# A nanobody interface with the malonate decarboxylase beta subunit

## The starting complex

The starting design was a 125-residue nanobody (VHH) modelled against the beta subunit of biotin-independent malonate decarboxylase from Legionella sp. PC997. Residues are numbered sequentially along each chain, rather than by an antibody numbering scheme.

Target sequence: MILLIDSGGVRLHEANAGELAISEIIRALFEARHHGITTIGVVCGRNGAFGGMGIISACLDYLVINEVGRIGVSGPEVIQAVAGIKAFNSQDRALVWRVYGGKTRYLQDIAQSYVGSNVVAIRSELIAGLDKCTPLDLNSIKQKHNLLKKRVQETQGYQEEGAYLNKVAPKYAATLFDMNEEEFLNAAKSIKS

Starting nanobody: QVQLVESGGGSVQAGGSLRLSCAASGRYFSFYNMAWFRQAPGKERENVAVILAFDGFTYYAESVKGRFTISRDNAKNTVYLQMNSLKPEDTAVYYCAAFGNGYGGSGPEDLVQYWGQGTQVTVSS

Here is the predicted structure of the unmutated complex.
């Protein structure tokens, strides 16, 4: 099963209905995995995967992202509105992509594949994702969900994503987000253990 | 249907420390961004700190940077605010907040989905 994900999230006044729908989708993904159905996501659209779709994306077996793609719970404007512009400026595109973008999500193993915007490259990574995915049970999906919970704990204590990158990738932190695809993937081999 | 209950408030001398806790009930705690707000008498409620749901990146008001640390324990459904080097101007009612599962609105009152009832922090000189 392949999901093409391009979603901004749920509206606040609909949050309870959206949470129930997300819960039913996650349960269905667990059932699909139990029956040997591999789930692959593509987050390459301008709207990204936010809110419940961000959570659903993280529960898939294989996730493909590109330079345009973004994954999170809240969009940058929501963070700015709560934290204030001095703490988080949603108009700062470099900041937004450092927090939500494909390079960061690939380095965090939230996305397993980082590709260019070329449709042929995206298709090739989908095929590679099918070959890399083994039949998994519902416990493996639960383990991935628990891994995402654990990552919150691993990144606590860093006030900004820049501080995180300076710790895990000091050689590349200043230049990482200006790299092209090939340069980035080469750097990522050094960063990812 | 998330309920938030703060604890750990109280009185402390300037330079002291306090740790606030926010116990959350309900489903999907780990999928909410969490925040601490405070309101001093006669002032607007202001954000103190934010912790993102997905990766746990943190953002702080300038007035508390380096002194306060927000953290979360998803296994315990709890958010913490460690407050060090407390000053009299930190005296306020502190509120736990959950947000980020929705989209729309223009300020904290529209974007925060759940508020706690607040806990008093008093810092004497």
């Amino acid at each position: 099963m392949i999901l093409l994900i391009d979603s901004g999230g749920v509206r606040l006044h609909e949050a309870n209905a959206g949470e129930l729908a997300i819960s039913e989708i996650i349960r269905a993904l667990f059932e699909a995995r139990h029956h040997g159905i591999t789930t692959i996501g593509v987050v390459c659209g301008r709207n990204g995967a936010f809110g419940g779709m961000g959570i659903i994306s993280a529960c898939l077996d294989y996730l493909v992202i590109n330079e345009v793609g973004r994954i999170g719970v809240s969009g940058p404007e929501v963070i700015q509105a709560v934290a204030g512009i001095k703490a988080f400026n949603s108009q700062d595109r470099a900041l937004v992509w450092r927090v939500y973008g494909g390079k960061t999500r690939y380095l965090q193993d939230i996305a397993q594949s980082y590709v260019g915007s070329n449709v042929v490259a995206i298709r090739s990574e989908l095929i590679a994702g099918l070959d890399k995915c083994t039949p998994l049970d519902l416990n493996s999906i639960k383990q991935k969900h628990n891994l995402l919970k654990k990552r919150v704990q691993e990144t606590q204590g860093y006030q900004e994503e820049g501080a995180y990158l300076n710790k895990v990738a000091p050689k590349y932190a200043a230049t990482l987000f200006d790299m092209n695809e090939e340069e980035f993937l080469n750097a990522a081999k050094s960063i990812k253990s | 249907q998330v309920q938030l209950v703060e604890s750990g408030g109280g009185s402390v001398q300037a330079g002291g420390s306090l740790r606030l806790s926010c116990a959350a009930s309900g489903r999907y705690f780990s999928f909410y961004n969490m925040a601490w707000f405070r309101q001093a008498p006669g002032k607007e409620r202001e954000n103190v700190a934010v912790i993102l749901a997905f990766d746990g990146f943190t953002y702080y008001a300038e007035s508390v940077k380096g002194r306060f640390t927000i953290s979360r324990d998803n296994a315990k459904n709890t958010v913490y605010l460690q407050m060090n080097s407390l000053k009299p101007e930190d005296t306020a009612v502190y509120y736990c907040a959950a947000f980020g599962n929705g989209y729309g609105g223009s300020g904290p009152e529209d974007l925060v989905q759940y508020w706690g009832q607040g806990t008093q922090v008093t810092v004497s000189s």

All structures and binding effects described here came from calculation, not from experiment.

The nanobody engaged the target through all three complementarity-determining regions (CDRs) and part of its framework. CDR1 reached target Glu19, Ser23, Ile55 and Ser74. CDR2 sat against Ala58, Ile71, Val73 and Arg105 and ran alongside the target loop from Gln156 to Glu160. CDR3 touched target Val10 and Leu12 and, with framework residues, covered the helix bearing Val78 and Val82. Each step made one mutation in the current lead and was compared with that lead.

## CDR2 and the edge of CDR1

The first step, T58Q in CDR2, scored about level with the starting design in the prediction. Binder Thr58 had hydrogen bonded to the backbone of target Tyr158, whereas the longer glutamine rested against Tyr158 and Gln159. Trading the bond for packing appeared to be an even exchange, and threonine was retained.

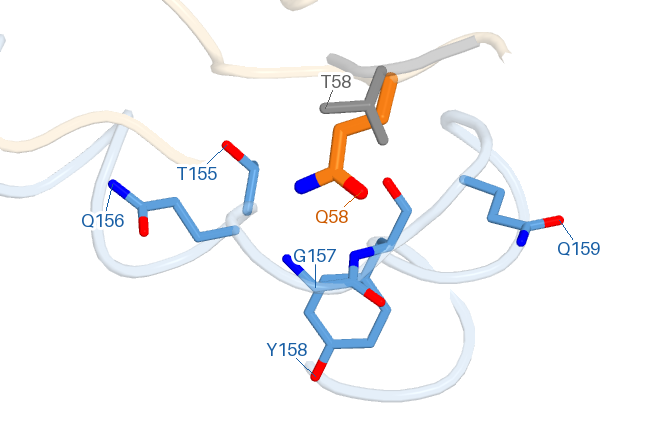
T58Q beside target Thr155 to Gln159, with the old side chain in gray, the new one in orange and target residues in blue. Only one of the repeated predictions is pictured each time, with dashes for its possible hydrogen bonds; the text follows the consensus of the predictions, so the two can differ.

R27N, in CDR1, also left predicted binding essentially unchanged. Neither arginine nor asparagine held a steady contact with the target, which suggested that the positive charge contributed little. Elsewhere, binder Tyr114 gained a hydrogen bond to target Glu19 and binder Gln113 left target Leu12. The mutation was not kept.

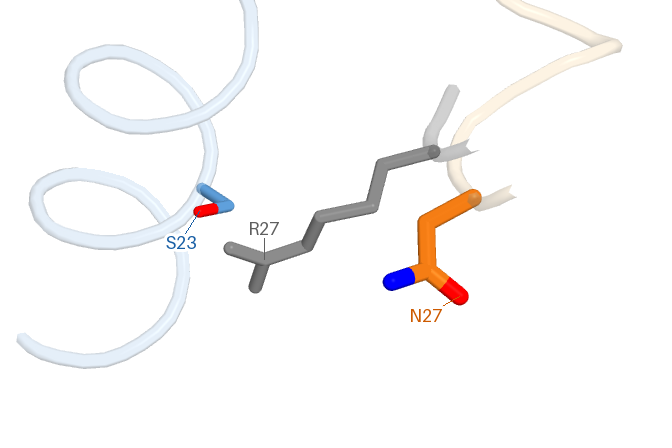
R27N shown with target Ser23.

G56K came out behind in the prediction. Binder Gly56, in CDR2, had only grazed target Thr155 and Gln156. Lysine packed against Gln156, but binder Ile51 lost its own contact with that residue, and a backbone hydrogen bond between binder Tyr103 and target Val10 disappeared. Glycine permits backbone angles that other residues find costly, so the loop may have depended on that freedom.

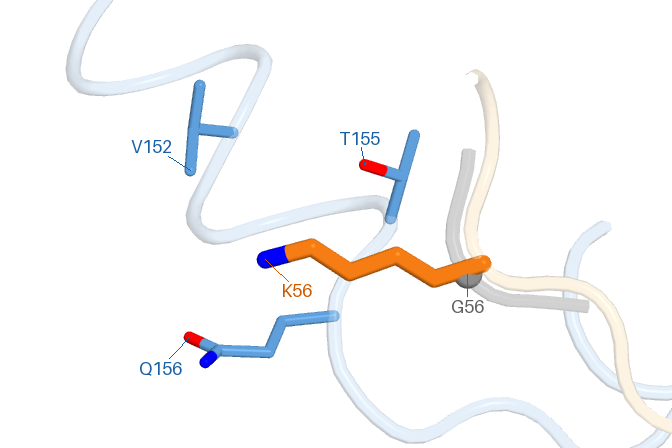
G56K with target Val152, Thr155 and Gln156.

F54Y made no appreciable difference to modelled binding. Binder Phe54 occupied a largely hydrophobic CDR2 docking site formed by target Ala58, Ile71, Val73, Arg105 and Ile110. Tyrosine preserved all of this packing, added contact with target Gly54 and hydrogen bonded to its backbone. The cost of taking the hydroxyl out of water may have offset the new bond, and phenylalanine stayed.

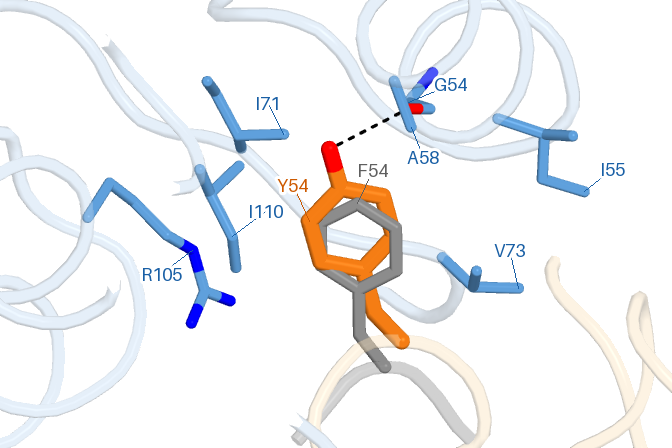
F54Y among target Gly54, Ile55, Ala58, Ile71, Val73, Arg105 and Ile110.

At the neighbouring position, D55L scored far below the current lead in the prediction. Binder Asp55 had formed a salt bridge with target Arg105 and, through its backbone, a hydrogen bond to target Thr155. The leucine variant could not be placed on the target with confidence, so its contacts could not be interpreted. Removing the arginine's charged partner was a plausible cause, and the mutation was rejected.

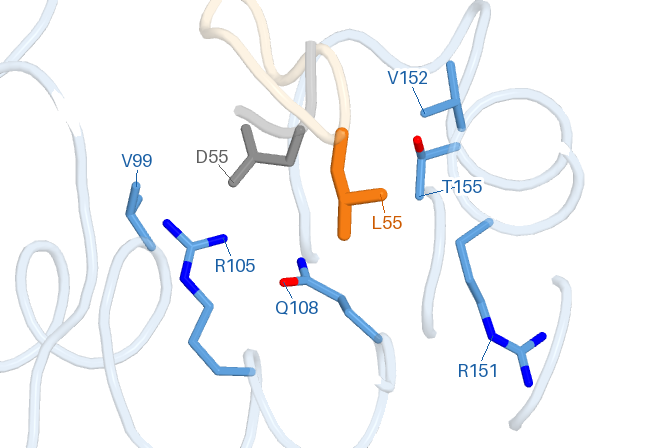
D55L with target Val99, Arg105, Gln108, Arg151, Val152 and Thr155.

Y59R, further along CDR2, was expected to hurt binding. Binder Tyr59 had packed against target Phe88 and Glu160. Arginine instead formed a salt bridge with Glu160 and a hydrogen bond to the backbone of target Ala87, while binder Phe57 picked up the Phe88 contact and lost target Tyr164. Binder Asp55 also lost its backbone bond to target Thr155. The new polar interactions apparently did not make up for the missing ring and the rearrangement around it.

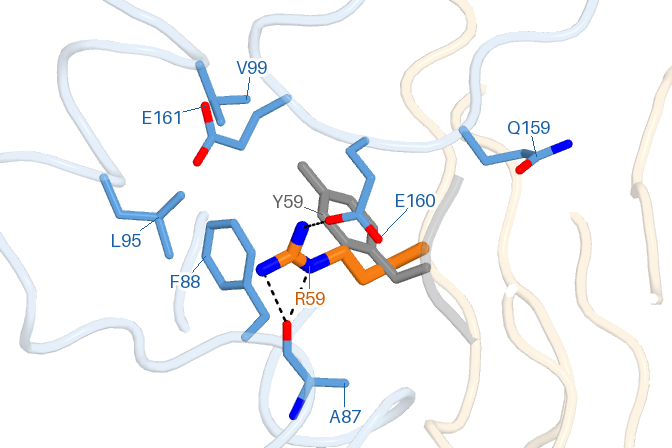
Y59R with target Ala87, Phe88, Leu95, Val99 and Gln159 to Glu161.

Back in CDR1, Y28S came out roughly even in the prediction. Binder Tyr28 had both touched and hydrogen bonded to target Ser23, while serine made no lasting contact. That interaction therefore seemed dispensable, but nothing was gained by removing it, and the starting design remained the current lead.

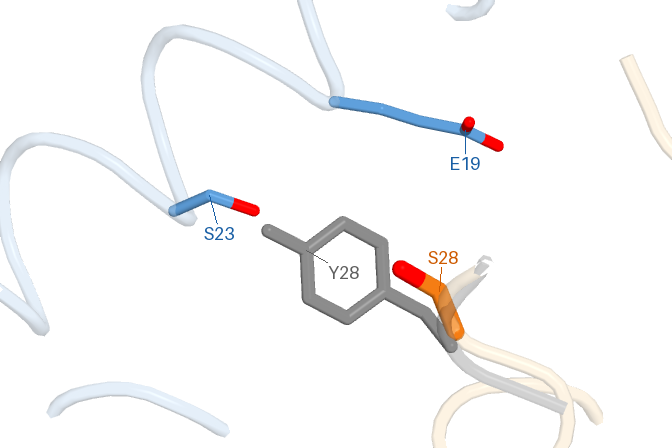
Y28S with target Glu19 and Ser23.

## The loops facing target Leu12, Ser74 and Arg105

G102L, in CDR3, scored above the current lead in the prediction and replaced it. Binder Gly102 had lain at the fringe of target Val10, Arg11 and Leu12, and leucine only brushed His13 and Val78. In CDR2, Thr58 gained packing on target Gln159 and Tyr59 a hydrogen bond to target Glu161, while binder Ile51 and Gln113 lost contacts. The leucine's own contacts did not explain the gain; a change in the loop's preferred shape was one possibility.

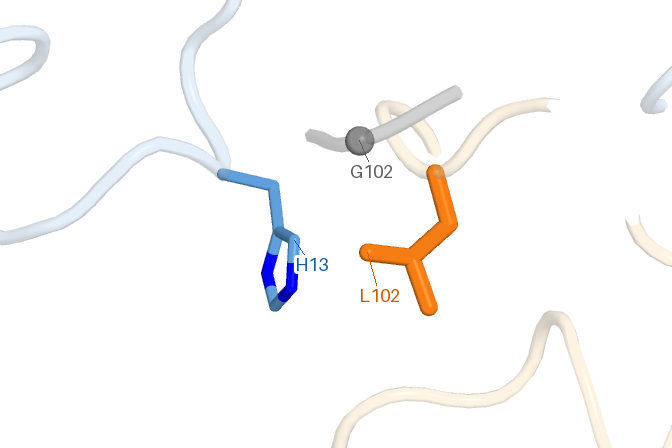
G102L with target His13, the old binder laid onto the new pose.

F57P fell far behind this lead in the prediction. Binder Phe57 had spread its ring across target Val99, Thr104, Glu160, Glu161 and Tyr164, whereas proline held no steady contact. Binder Tyr59 also lost its bond to Glu161. The missing aromatic surface probably accounted for much of the penalty, and proline's restricted backbone may have added to it. Phenylalanine was retained.

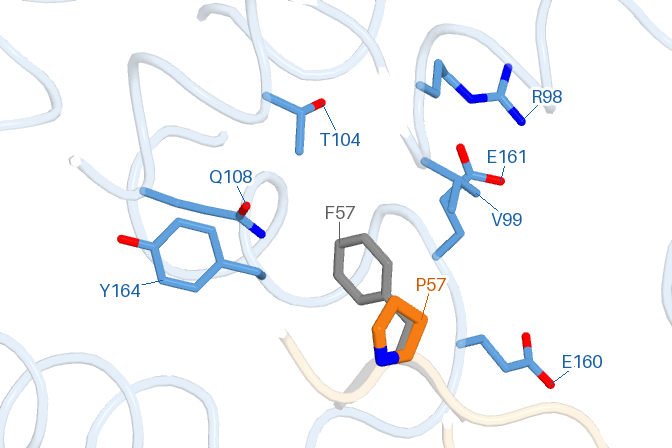
F57P with target Arg98, Val99, Thr104, Gln108, Glu160, Glu161 and Tyr164.

N33D, in CDR1, was expected to help binding and was carried forward alongside G102L. Binder Asn33 had hydrogen bonded to target Ser74. Aspartate kept that bond, added one to the serine's backbone and packed against target Val73, while binder Tyr103 gained packing on target Val10. A carboxylate accepts hydrogen bonds through both oxygens, which probably suited a site offering a hydroxyl and a backbone amide close together.

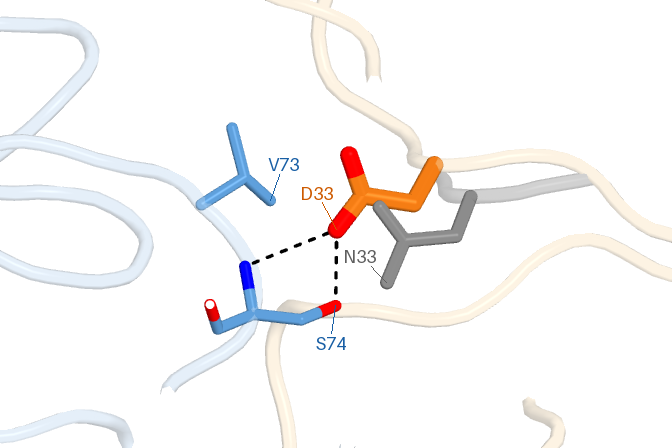
N33D beside target Val73 and Ser74.

D55L was then tried in the lead carrying G102L/N33D, and it scored below that lead in the prediction. Leucine kept the backbone bond to target Thr155 and packed against Gln108, Thr155 and Tyr164, but gave up the aspartate's salt bridge to Arg105 and hydrogen bond to Gln108. The adjacent binder Phe54 also lost contact with target Gly54 and Ile71. Although the penalty was smaller than before, both backgrounds suggested that hydrophobic packing could not replace the charge pair, and aspartate stayed.

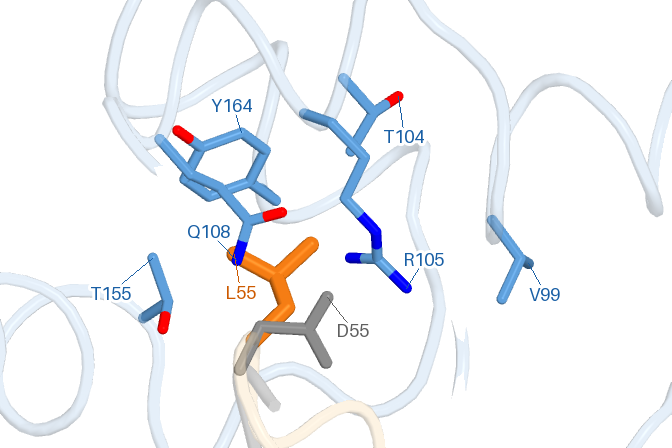
D55L with target Val99, Thr104, Arg105, Gln108, Thr155 and Tyr164.

## The flanks of CDR3 and the aromatic contacts

Y114K, at the end of CDR3, had no clear effect on predicted binding and was not adopted. Binder Tyr114 had hydrogen bonded to target Glu19. Lysine might in principle have paired with that glutamate, but it formed no stable contact. Opposite charges nearby thus did not guarantee a salt bridge, and the tyrosine's bond appeared to count for little.

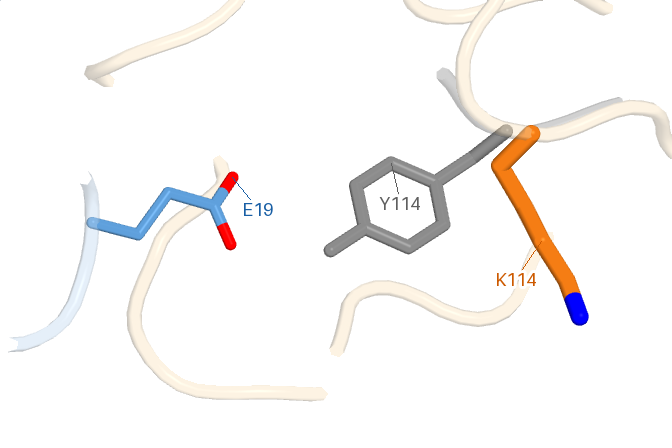
Y114K with target Glu19.

G100I, near the start of CDR3, came out behind the current lead in the prediction. Binder Gly100 had made only marginal contact with target Val73 and Ser74. Isoleucine packed against target Gly51 and Val73, but binder Leu102 lost target Ala15, Tyr103 lost Val10, and Thr58 lost a bond to the Gln159 backbone. The branched side chain may have displaced the rest of the loop, and glycine was kept.

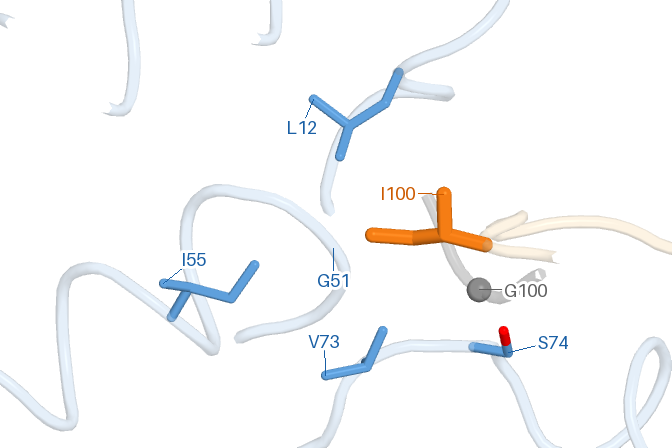
G100I with target Leu12, Gly51, Ile55, Val73 and Ser74.

The adjacent mutation F99L was expected to help, and it joined G102L/N33D in the current lead. Binder Phe99 had touched target Ser74, Val78 and Val82, while leucine packed only on Val82. Binder Asp33 shifted its packing from Val73 to Ser74, Ile51 regained target Gln156, and Asp55 formed a backbone hydrogen bond with that glutamine, although Tyr28 and Phe31 lost some packing. The smaller side chain may have let the neighbouring loops settle more comfortably against the target.

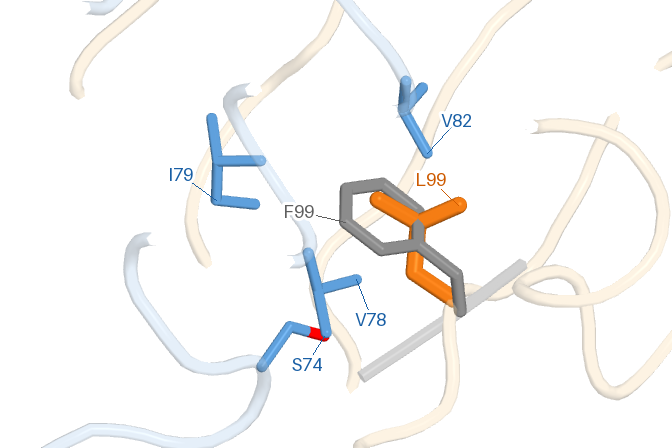
F99L with target Ser74, Val78, Ile79 and Val82.

F31Y, in CDR1, scored about the same as the current lead in the prediction. Both rings packed against target Ile55 and Cys59, and the added hydroxyl found no hydrogen-bonding partner on the target. The ring appeared to supply the useful contact, and phenylalanine remained.

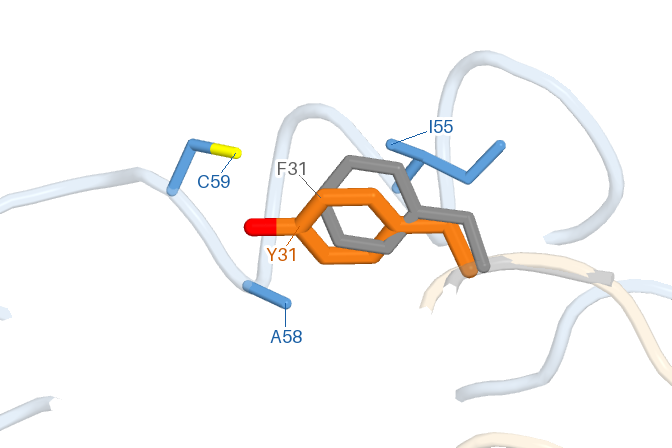
F31Y with target Ile55, Ala58 and Cys59.

F57I was expected to hurt binding and was discarded. In this lead, binder Phe57 covered target Val99 and the stretch from Tyr158 to Glu161, of which isoleucine reached only Glu161. Binder Thr58 exchanged its bond to the backbone of target Gly157 for one to Tyr158, and binder Tyr59 lost its bond to the Gln159 backbone. Together with the proline result, this suggested that the site needed the reach of a broad ring, which a compact hydrophobic side chain could not provide.

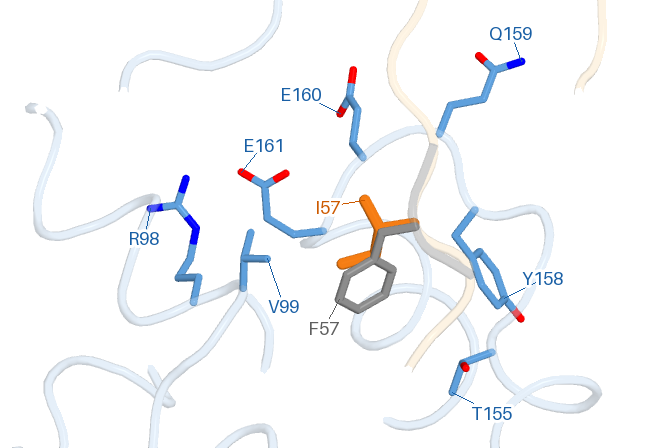
F57I with target Arg98, Val99, Thr155 and Tyr158 to Glu161.

## The interface as a whole

The best design carried N33D/F99L/G102L. It scored far above the starting nanobody in the prediction, and its interface was modelled with confidence.

Final nanobody: QVQLVESGGGSVQAGGSLRLSCAASGRYFSFYDMAWFRQAPGKERENVAVILAFDGFTYYAESVKGRFTISRDNAKNTVYLQMNSLKPEDTAVYYCAALGNLYGGSGPEDLVQYWGQGTQVTVSS

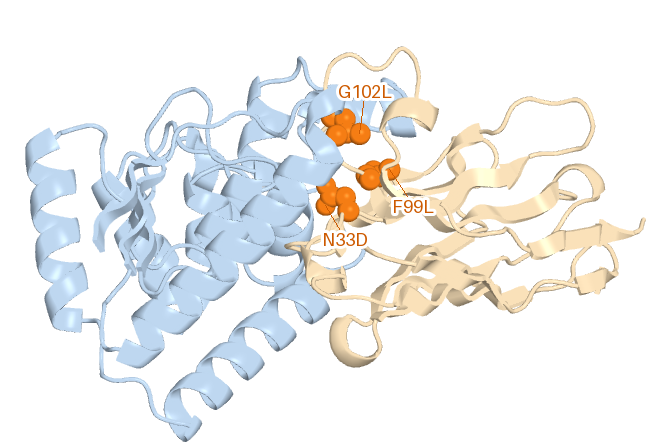
The whole final complex, with the target in pale blue, the binder in pale orange and side chains that differ from the start as orange spheres.

The predictions favored a binder anchored by CDR2. That meant an aromatic ring at position 54, either phenylalanine or tyrosine, against target Ala58, Ile71 and Val73, with aspartate at 55 paired to target Arg105. It also meant glycine at 56, phenylalanine at 57 and tyrosine at 59 along the target's Gln156 to Glu161 stretch, where backbone hydrogen bonds joined the two chains in the final model.

Outside CDR2, the predictions favored aspartate at binder position 33 facing target Ser74, leucine rather than phenylalanine at 99 against target Val82, and glycine at 100. Leucine at 102, which touched target Leu12 in the final model, was also preferred, for less certain reasons. Binder positions 27, 28, 31, 58 and 114 tolerated the substitutions tried without predicted benefit.

The calculations argued against replacing the charge at 55 with a hydrophobic side chain, giving up the rings at 57 and 59, or putting bulky residues at 56 and 100. Extra contacts made by a mutated side chain were a poor guide to predicted binding when the surrounding loops lost contacts of their own.